Our target is the antitoxin component of a toxin-antitoxin system, or possibly one domain of it. The site is a mostly helical surface with a stretch of loop, where glutamates lie among tyrosines and other hydrophobic side chains.

Here is the target: MYKKNRNIIQFAYDIEECINEVIEEVNGIEYVEFAADKKLIGYVERQLEKIGEAITQIQKLDKNILLQSYNEISYWENIKGMRNRLIHEYWGTSIEMVYEVSLYELEELLEYIKQVRNNVINTN

And here is the starting binder, a nanobody: EVQLVESGGRLVRTGGSLRLSCAASGYTFSPGNVGWFRQAPGKEREVVAAIGAVFGGLWYADSVKGRFTISRDNAKNTVYLQMNSLKPEDTAVYYCARPEGRLSDIGNPNVKLYWGQGTQVTVSS

Predicted complex (target, then binder):
């Protein structure tokens, strides 16, 4: 296994861990409760930033590996740009966006990241 | 309360193009995960295309791949369906809908859907 591939696998596991932490923390939490919990919001936002950073590192190592899992570049760019989107939508919609992602979009990402990891393992 | 309003349906010729809009009203909030559905006369409503709220994951029915493009403009709280190379079999009432759930839950009867009122698309031969 090349050093590049080992690093991609590690970044993929880091993303999976961040996703699972967020899913666990928001499970069963209604929007009103979420929006009133600044500590939870900050934690979730930090996990989403870490995911975007890890996606960036994977792309630097192999620009095509993410597309092999899900062949839509704008999807991956939207994840990397999450922090800037949160800033630009500060009119209260950023909290709603964080909640929506946490409940409804992270499980799809988890499956794509598992495929990235498996594809790297299986190419050797 | 989230309300979805479709617009843009009209009569077009075979081979023509049309863009449908699905606007969320009454909120500054993005419309969420959105699916476009269609229902032809005498047929069951079927999902045509879908887009994720934030990451923008895309899904298309085989019958429209390469011809239809779903997109969103979060600044306008609007989701679009660009329909190209239209065929008479694309004639239907088109609906947008938002699941209270994941995009993959659109077909799940245990997941609530928030529907628009529909817009008629007619493709003449």
């Amino acid at each position: 296994m090349y050093k590049k591939n080992r690093n991609i696998i590690q970044f993929a596991y880091d993303i999976e861990e961040c996703i699972n932490e967020v899913i666990e923390e928001v499970n069963g939490i209604e929007y009103v409760e979420f929006a009133a919990d600044k500590k939870l919001i900050g934690y979730v936002e930090r996990q989403l930033e870490k995911i975007g950073e890890a996606i960036t590192q994977i792309q630097k190592l192999d620009k095509n590996i993410l597309l092999q899992s899900y062949n839509e570049i704008s999807y991956w760019e939207n994840i990397k740009g999450m922090r800037n989107r949160l800033i630009h939508e500060y009119w209260g919609t950023s909290i709603e966006m964080v909640y929506e992602v946490s409940l409804y979009e992270l499980e799809e990402l988890l499956e794509y990241i598992k495929q990235v990891r498996n594809n790297v393992i299986n190419t050797n | 309360e989230v309300q979805l309003v479709e617009s843009g349906g009209r009569l077009v010729r075979t081979g023509g193009s049309l863009r449908l809009s699905c606007a969320a009203s009454g909120y500054t909030f993005s419309p969420g995960n959105v699916g476009w559905f269609r229902q032809a006369p005498g047929k069951e409503r079927e999902v045509v295309a879908a887009i994720g709220a934030v990451f923008g994951g895309l899904w298309y029915a085989d019958s429209v791949k390469g011809r239809f493009t779903i997109s969103r403009d979060n600044a306008k709280n609007t989701v679009y369906l660009q329909m190209n190379s239209l065929k008479p079999e694309d004639t239907a009432v088109y609906y947008c809908a938002r699941p209270e759930g994941r995009l993959s839950d659109i077909g799940n009867p245990n997941v609530k859907l928030y529907w628009g009122q529909g817009t008629q698309v007619t493709v003449s031969s």

We number residues sequentially along each chain, not by an antibody scheme. Every structure and effect we discuss comes from computation, with nothing measured in the lab.

At the start, most contacts come from the binder's CDR2 loop, through A53, V54, F55 and L58. In CDR1, F29 rests against target E96, and in CDR3, R102 forms a salt bridge with target E107. Each trial mutates the best design so far, which we call the baseline, and is compared with it.

## Trial 1: F29Y

We begin in CDR1 with F29Y, and computed binding is essentially unchanged. Phenylalanine lies against target E96, and tyrosine does the same, with no new partner for its hydroxyl. We keep F29.

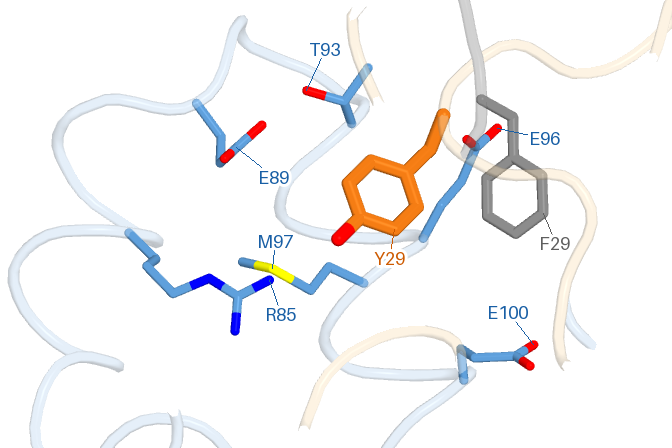
F29Y near target E96, M97 and E100, with the old side chain gray, the new one orange and target residues blue. Throughout, dashed lines are the polar contacts of just the one model drawn; the discussion ignores those that don't recur across predictions.

## Trial 2: L58T

L58T, in CDR2, is computed to be unfavorable. The backbone hydrogen bond to target Y70 survives, but the shorter threonine gives up leucine's packing against target E72, and binder F55 loses touch with target L109. That thinner packing may be the cost, and leucine stays.

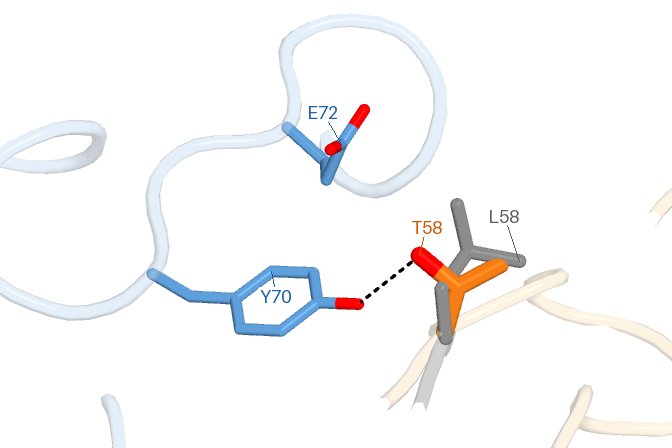
L58T beside target Y70 and E72.

## Trial 3: F29M and V54Y

Now we pair F29M in CDR1 with V54Y in CDR2, and computed binding goes down. Methionine does not hold the contact with target E96. Tyrosine at 54 keeps target M97 and V101 and adds E100, but loses M82 and the backbone hydrogen bond to R85. Neighboring contacts rearrange too, as if the ring were awkward to accommodate. We cannot divide the blame, and neither mutation is kept.

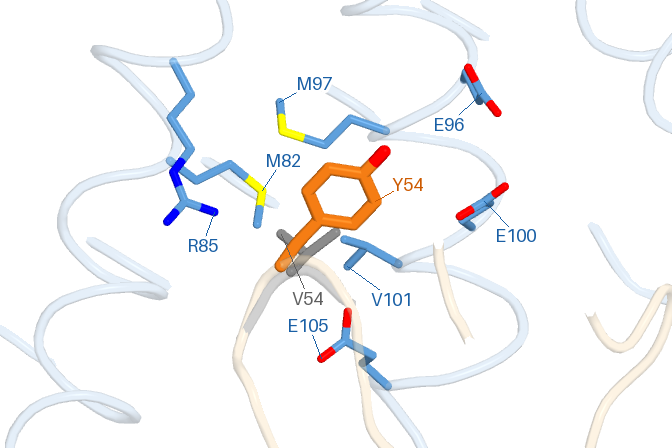
V54Y among target M82, R85, M97, E100 and V101.

## Trial 4: F29H and A53K

F29H together with A53K is computed to be unfavorable. In the baseline, F29 touches target E96, while A53 sits against target E100 and hydrogen bonds through its backbone to target E105. Lysine might seem a natural partner for those acids, but the variant cannot be placed reliably on the target, so we have no new contacts to interpret. The baseline stands.

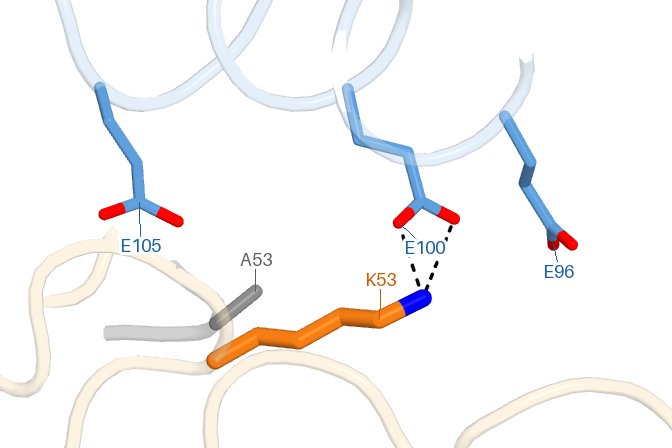
A53K with target E96, E100 and E105.

## Trial 5: G57S

With G57S in CDR2, computed binding goes up. Glycine only grazes target Y70, Y75 and E108. Serine nestles against both tyrosines and hydrogen bonds to E108, while binder V54 gains packing against target E105. A small polar side chain seems well matched to a space bordered by aromatic rings and a carboxylate. S57 joins the baseline.

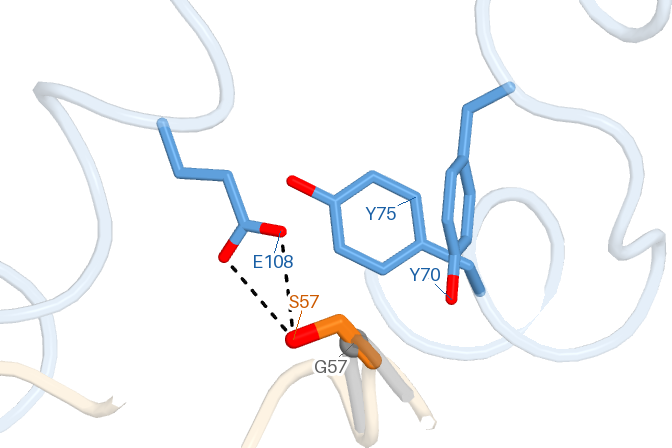
G57S beside target Y70, Y75 and E108.

## Trial 6: G52A

G52A, in the same loop, is computed to be favorable. Either residue makes only glancing contact with target E105, so the change in contacts lies elsewhere. Binder A53 recovers its backbone hydrogen bond to E105, which had lapsed in the baseline, although binder F29 leaves target E96. Alanine allows fewer backbone conformations than glycine and may steady the loop. We carry A52 forward with S57.

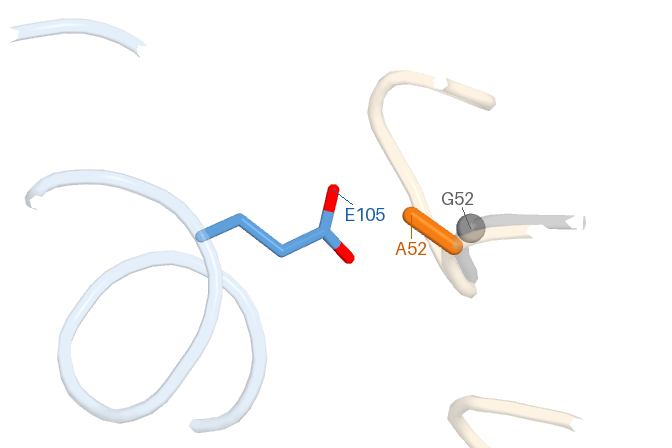
G52A next to target E105.

## Trial 7: A52D

At the same position we try A52D, and computed binding goes down sharply. Aspartate presses against target E105, which alanine hardly reaches, and puts a negative charge close to both E105 and E108. Repulsion is the likely explanation. Binder S57 also loses its packing against target Y70. Alanine stays.

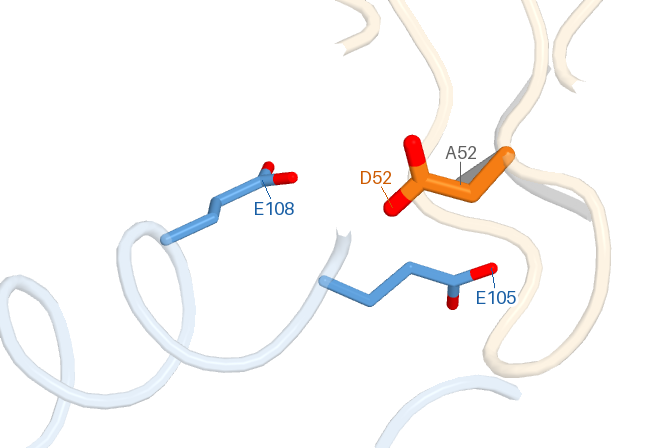
A52D with target E105 and E108.

## Trial 8: S57G and E100P

Combining S57G with E100P, in the binder's CDR3, is computed to be strongly unfavorable. Removing the serine takes away its packing against target Y70 and Y75 and its hydrogen bond to target E108. The binder's own E100 has no stable contact, and proline there only brushes target Y104. This trial alone cannot separate the two effects, and we keep neither mutation.

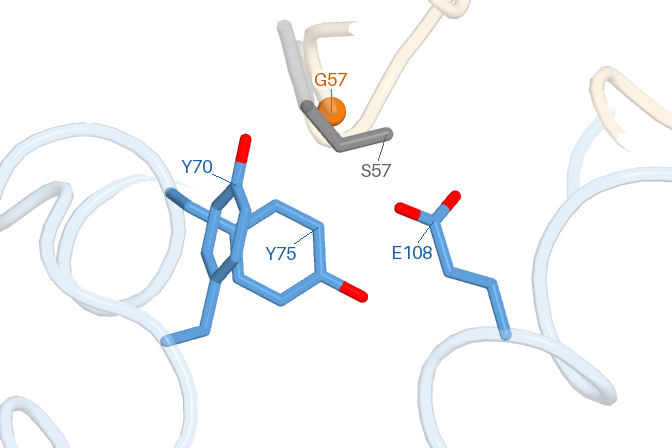
S57G near target Y70, Y75 and E108.

## Trial 9: S57F

Next comes S57F, and computed binding goes down a long way. Phenylalanine still meets target Y70 and Y75, and even reaches target Y112, but it cannot hydrogen bond to target E108. The missing hydroxyl, the added bulk or both may be responsible. Touching more of the target is not enough, and serine remains.

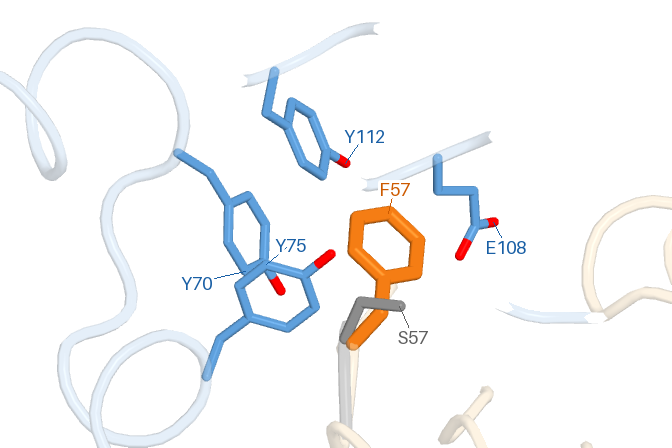
S57F among target Y70, Y75, E108 and Y112.

## Trial 10: S57G

On its own, S57G is computed to be unfavorable. The hydrogen bond to target E108 disappears, and contact with target Y70 and Y75 becomes faint. Notice that the drop is smaller than in trial 8, which suggests that the proline there carries a cost of its own. The baseline keeps S57.

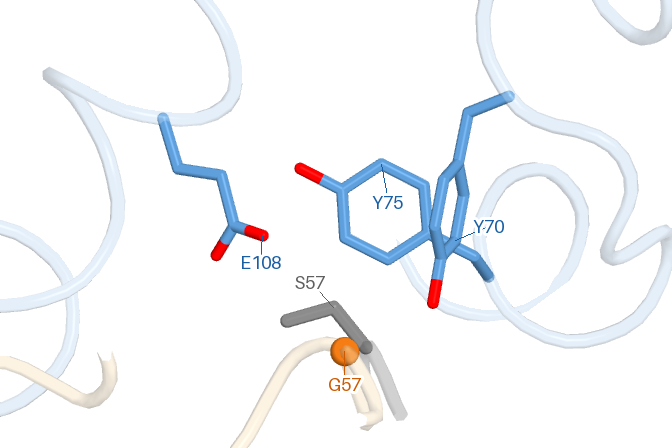
S57G with target Y70, Y75 and E108.

## Trial 11: A53G

When we make A53G in CDR2, computed binding goes down steeply. Glycine loses alanine's packing against target E100 and the backbone hydrogen bond to target E105, and the nanobody shifts. Binder L103 now meets target E100, but binder V54 loses its hydrogen bond to target R85, S57 its packing against target Y70, and R102 its salt bridge to target E107. One methyl group appears to help position the whole interface, and we retain it.

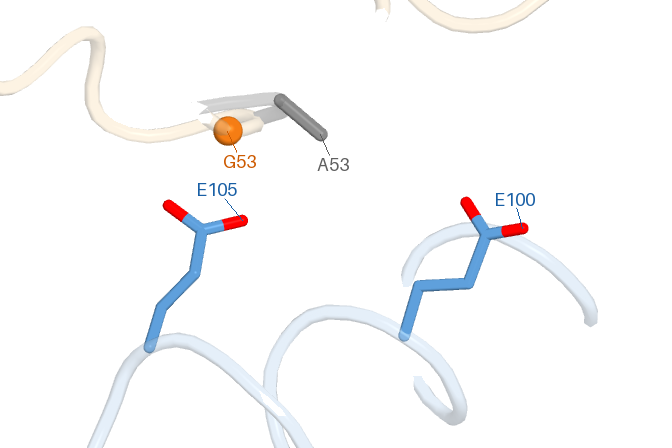
A53G beside target E100 and E105.

## Trial 12: G32R and A53I

G32R in CDR1, paired with A53I, is computed to be very unfavorable. Arginine, like the glycine it replaces, scarcely reaches target E100 and forms no salt bridge. Isoleucine loses alanine's packing against that glutamate and the backbone hydrogen bond to target E105. A branched side chain may fit poorly here, though the pair does not isolate it. Both mutations are dropped.

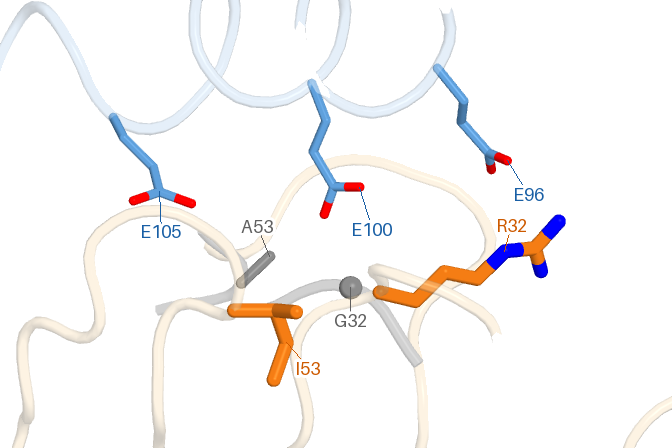
A53I and G32R with target E96, E100 and E105.

## Trial 13: Y27F and F55I

With Y27F in CDR1 and F55I in CDR2, computed binding goes down. Position 27 loses only a marginal contact with target E96. Binder F55 occupies a largely hydrophobic pocket formed by target Y75, I79, M82, V101, E105 and L106. Isoleucine keeps all of these but L106, while binder S57 slips off target Y70. Poorer filling of the pocket is plausible, but Y27F may contribute. We keep neither.

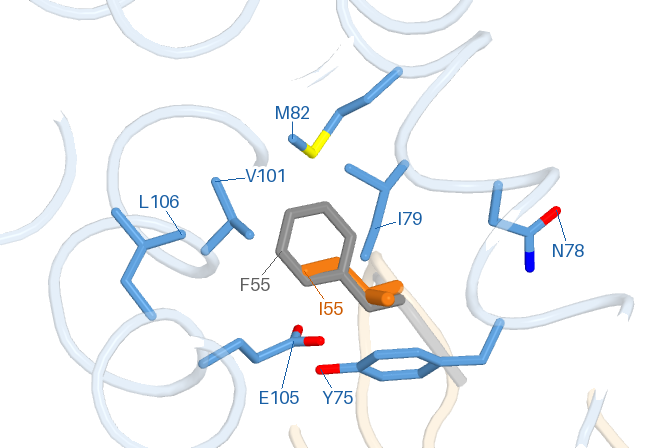
F55I among target Y75, I79, M82, V101 and L106.

## Trial 14: F55V

The single mutation F55V is computed to be strongly unfavorable. The backbone still hydrogen bonds to target N78 and E105, but valine falls short of target M82, V101 and L106. New contacts from binder F29 to target E96 and from binder N74 to target Y90 do not compensate. The pocket seems to need a large hydrophobic side chain, and F55 stays.

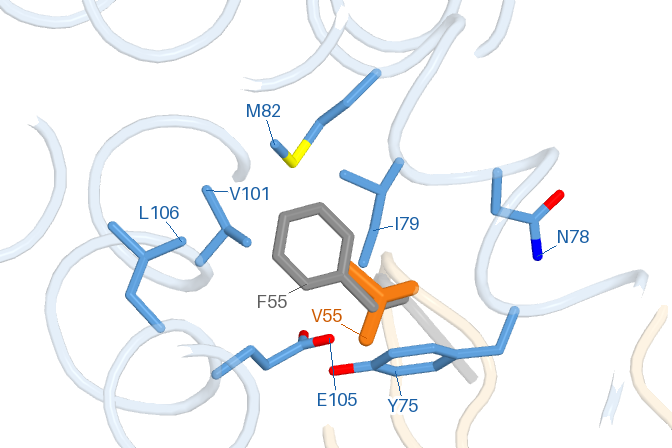
F55V among target Y75, N78, M82, V101 and L106.

## Trial 15: L58T

We return to L58T, now with A52 and S57 in place, and computed binding stays about level. The backbone hydrogen bond to target Y70 persists, and this time threonine replaces leucine's packing against target E72 with a hydrogen bond. Binder F29 regains target E96, while binder F55 loses target L106. These trades may cancel, and the contrast with trial 2 suggests that a mutation's effect depends on its surroundings. The baseline keeps leucine.

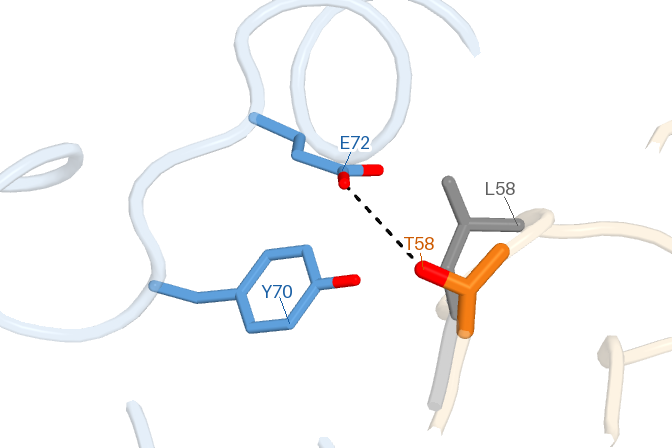
L58T with target Y70 and E72.

## Trial 16: V54E and S57W

V54E and S57W, both in CDR2, are together computed to be highly unfavorable. In the baseline, valine lies against target M97, E100, V101 and E105, and serine hydrogen bonds to target E108. The variant has no trustworthy placement, so we can only suspect that an acid among acids, or a bulky ring in serine's space, disrupts the fit. Neither is carried forward.

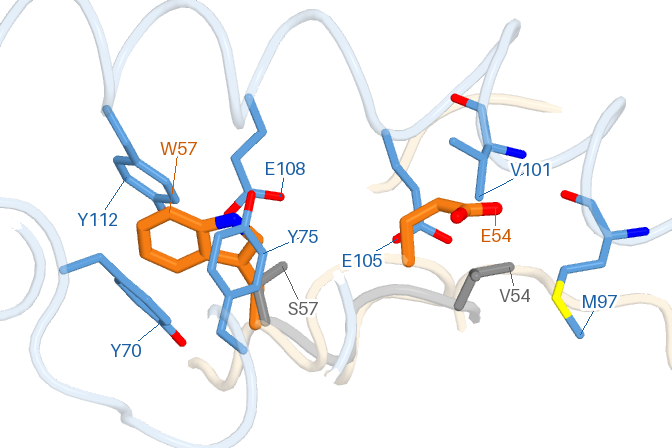
V54E and S57W laid onto the baseline's pose, near target Y70, Y75, M97, V101, E105 and E108.

## Trial 17: A53G and S57G

Put A53G and S57G together, and computed binding goes down markedly. These mutations remove the methyl that meets target E100 and the hydroxyl that reaches target E108. The variant's position is too uncertain for us to read contacts, but the result agrees with what each mutation does alone. The baseline is unchanged.

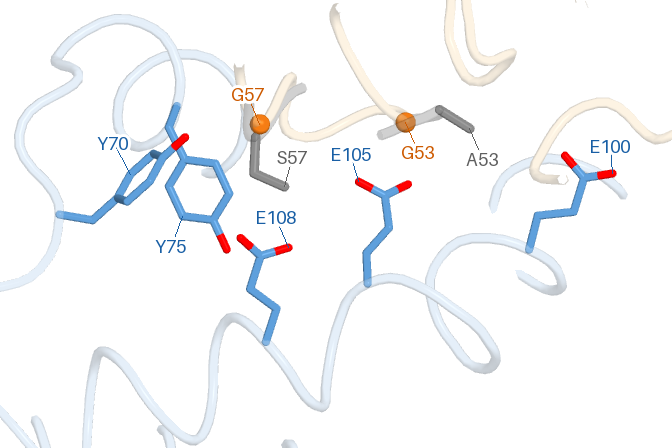
S57G and A53G with target Y70, Y75, E100, E105 and E108.

## Trial 18: P31I and L113K

With P31I in CDR1 and L113K in CDR3, computed binding goes up. Neither position makes lasting contact with the target, before or after. Elsewhere, binder F29 regains target E96 and binder F55 loses target L106, but the same exchange brings no gain in trial 15. The contacts do not explain this result, and we cannot credit either mutation alone. Both join the baseline.

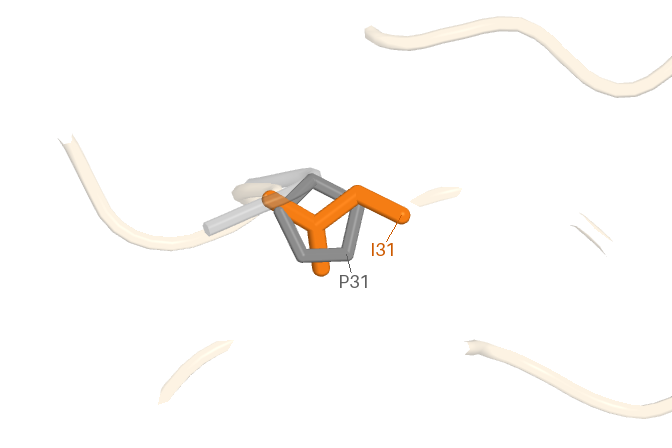
P31I, with no target residue close enough to be drawn.

## The best design and what the target wants

The best design of the series carries P31I, G52A, G57S and L113K. Its computed binding is far better than that of the starting nanobody, and its interface is predicted with confidence.

Here is its sequence: EVQLVESGGRLVRTGGSLRLSCAASGYTFSIGNVGWFRQAPGKEREVVAAIAAVFGSLWYADSVKGRFTISRDNAKNTVYLQMNSLKPEDTAVYYCARPEGRLSDIGNPNVKKYWGQGTQVTVSS

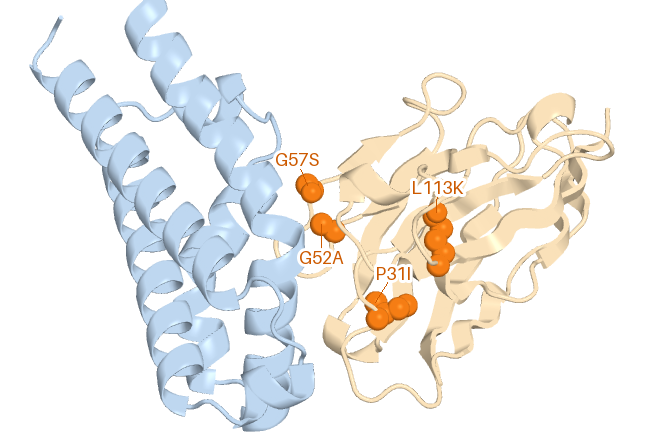
The whole final complex, with the target pale blue, the binder pale orange and the side chains that differ from the start as orange spheres.

So what do the predictions favor? They favor an interface carried by CDR2, whose backbone hydrogen bonds to target Y70, N78, R85 and E105. At binder position 55 they prefer a large hydrophobic side chain, phenylalanine among those tried, against target Y75, I79 and V101. Valine at 54 fits against target M82, M97 and V101, though we see its replacements only in pairs. Position 57 does best with a small hydrogen-bonding residue, serine, that reaches target E108, and positions 52 and 53 do best with alanine. Position 58 is more forgiving, accepting leucine or threonine once A52 and S57 are present.

Around that core, binder F29 meets target Y31 and E96, and binder R98 and R102 form salt bridges with target E100 and E107, respectively, although no trial tests those arginines. The predictions disfavor negative charge near target E105 and E108, glycine at binder positions 52, 53 or 57, a small side chain at 55, and bulk at 57 and probably at 53 and 54 as well.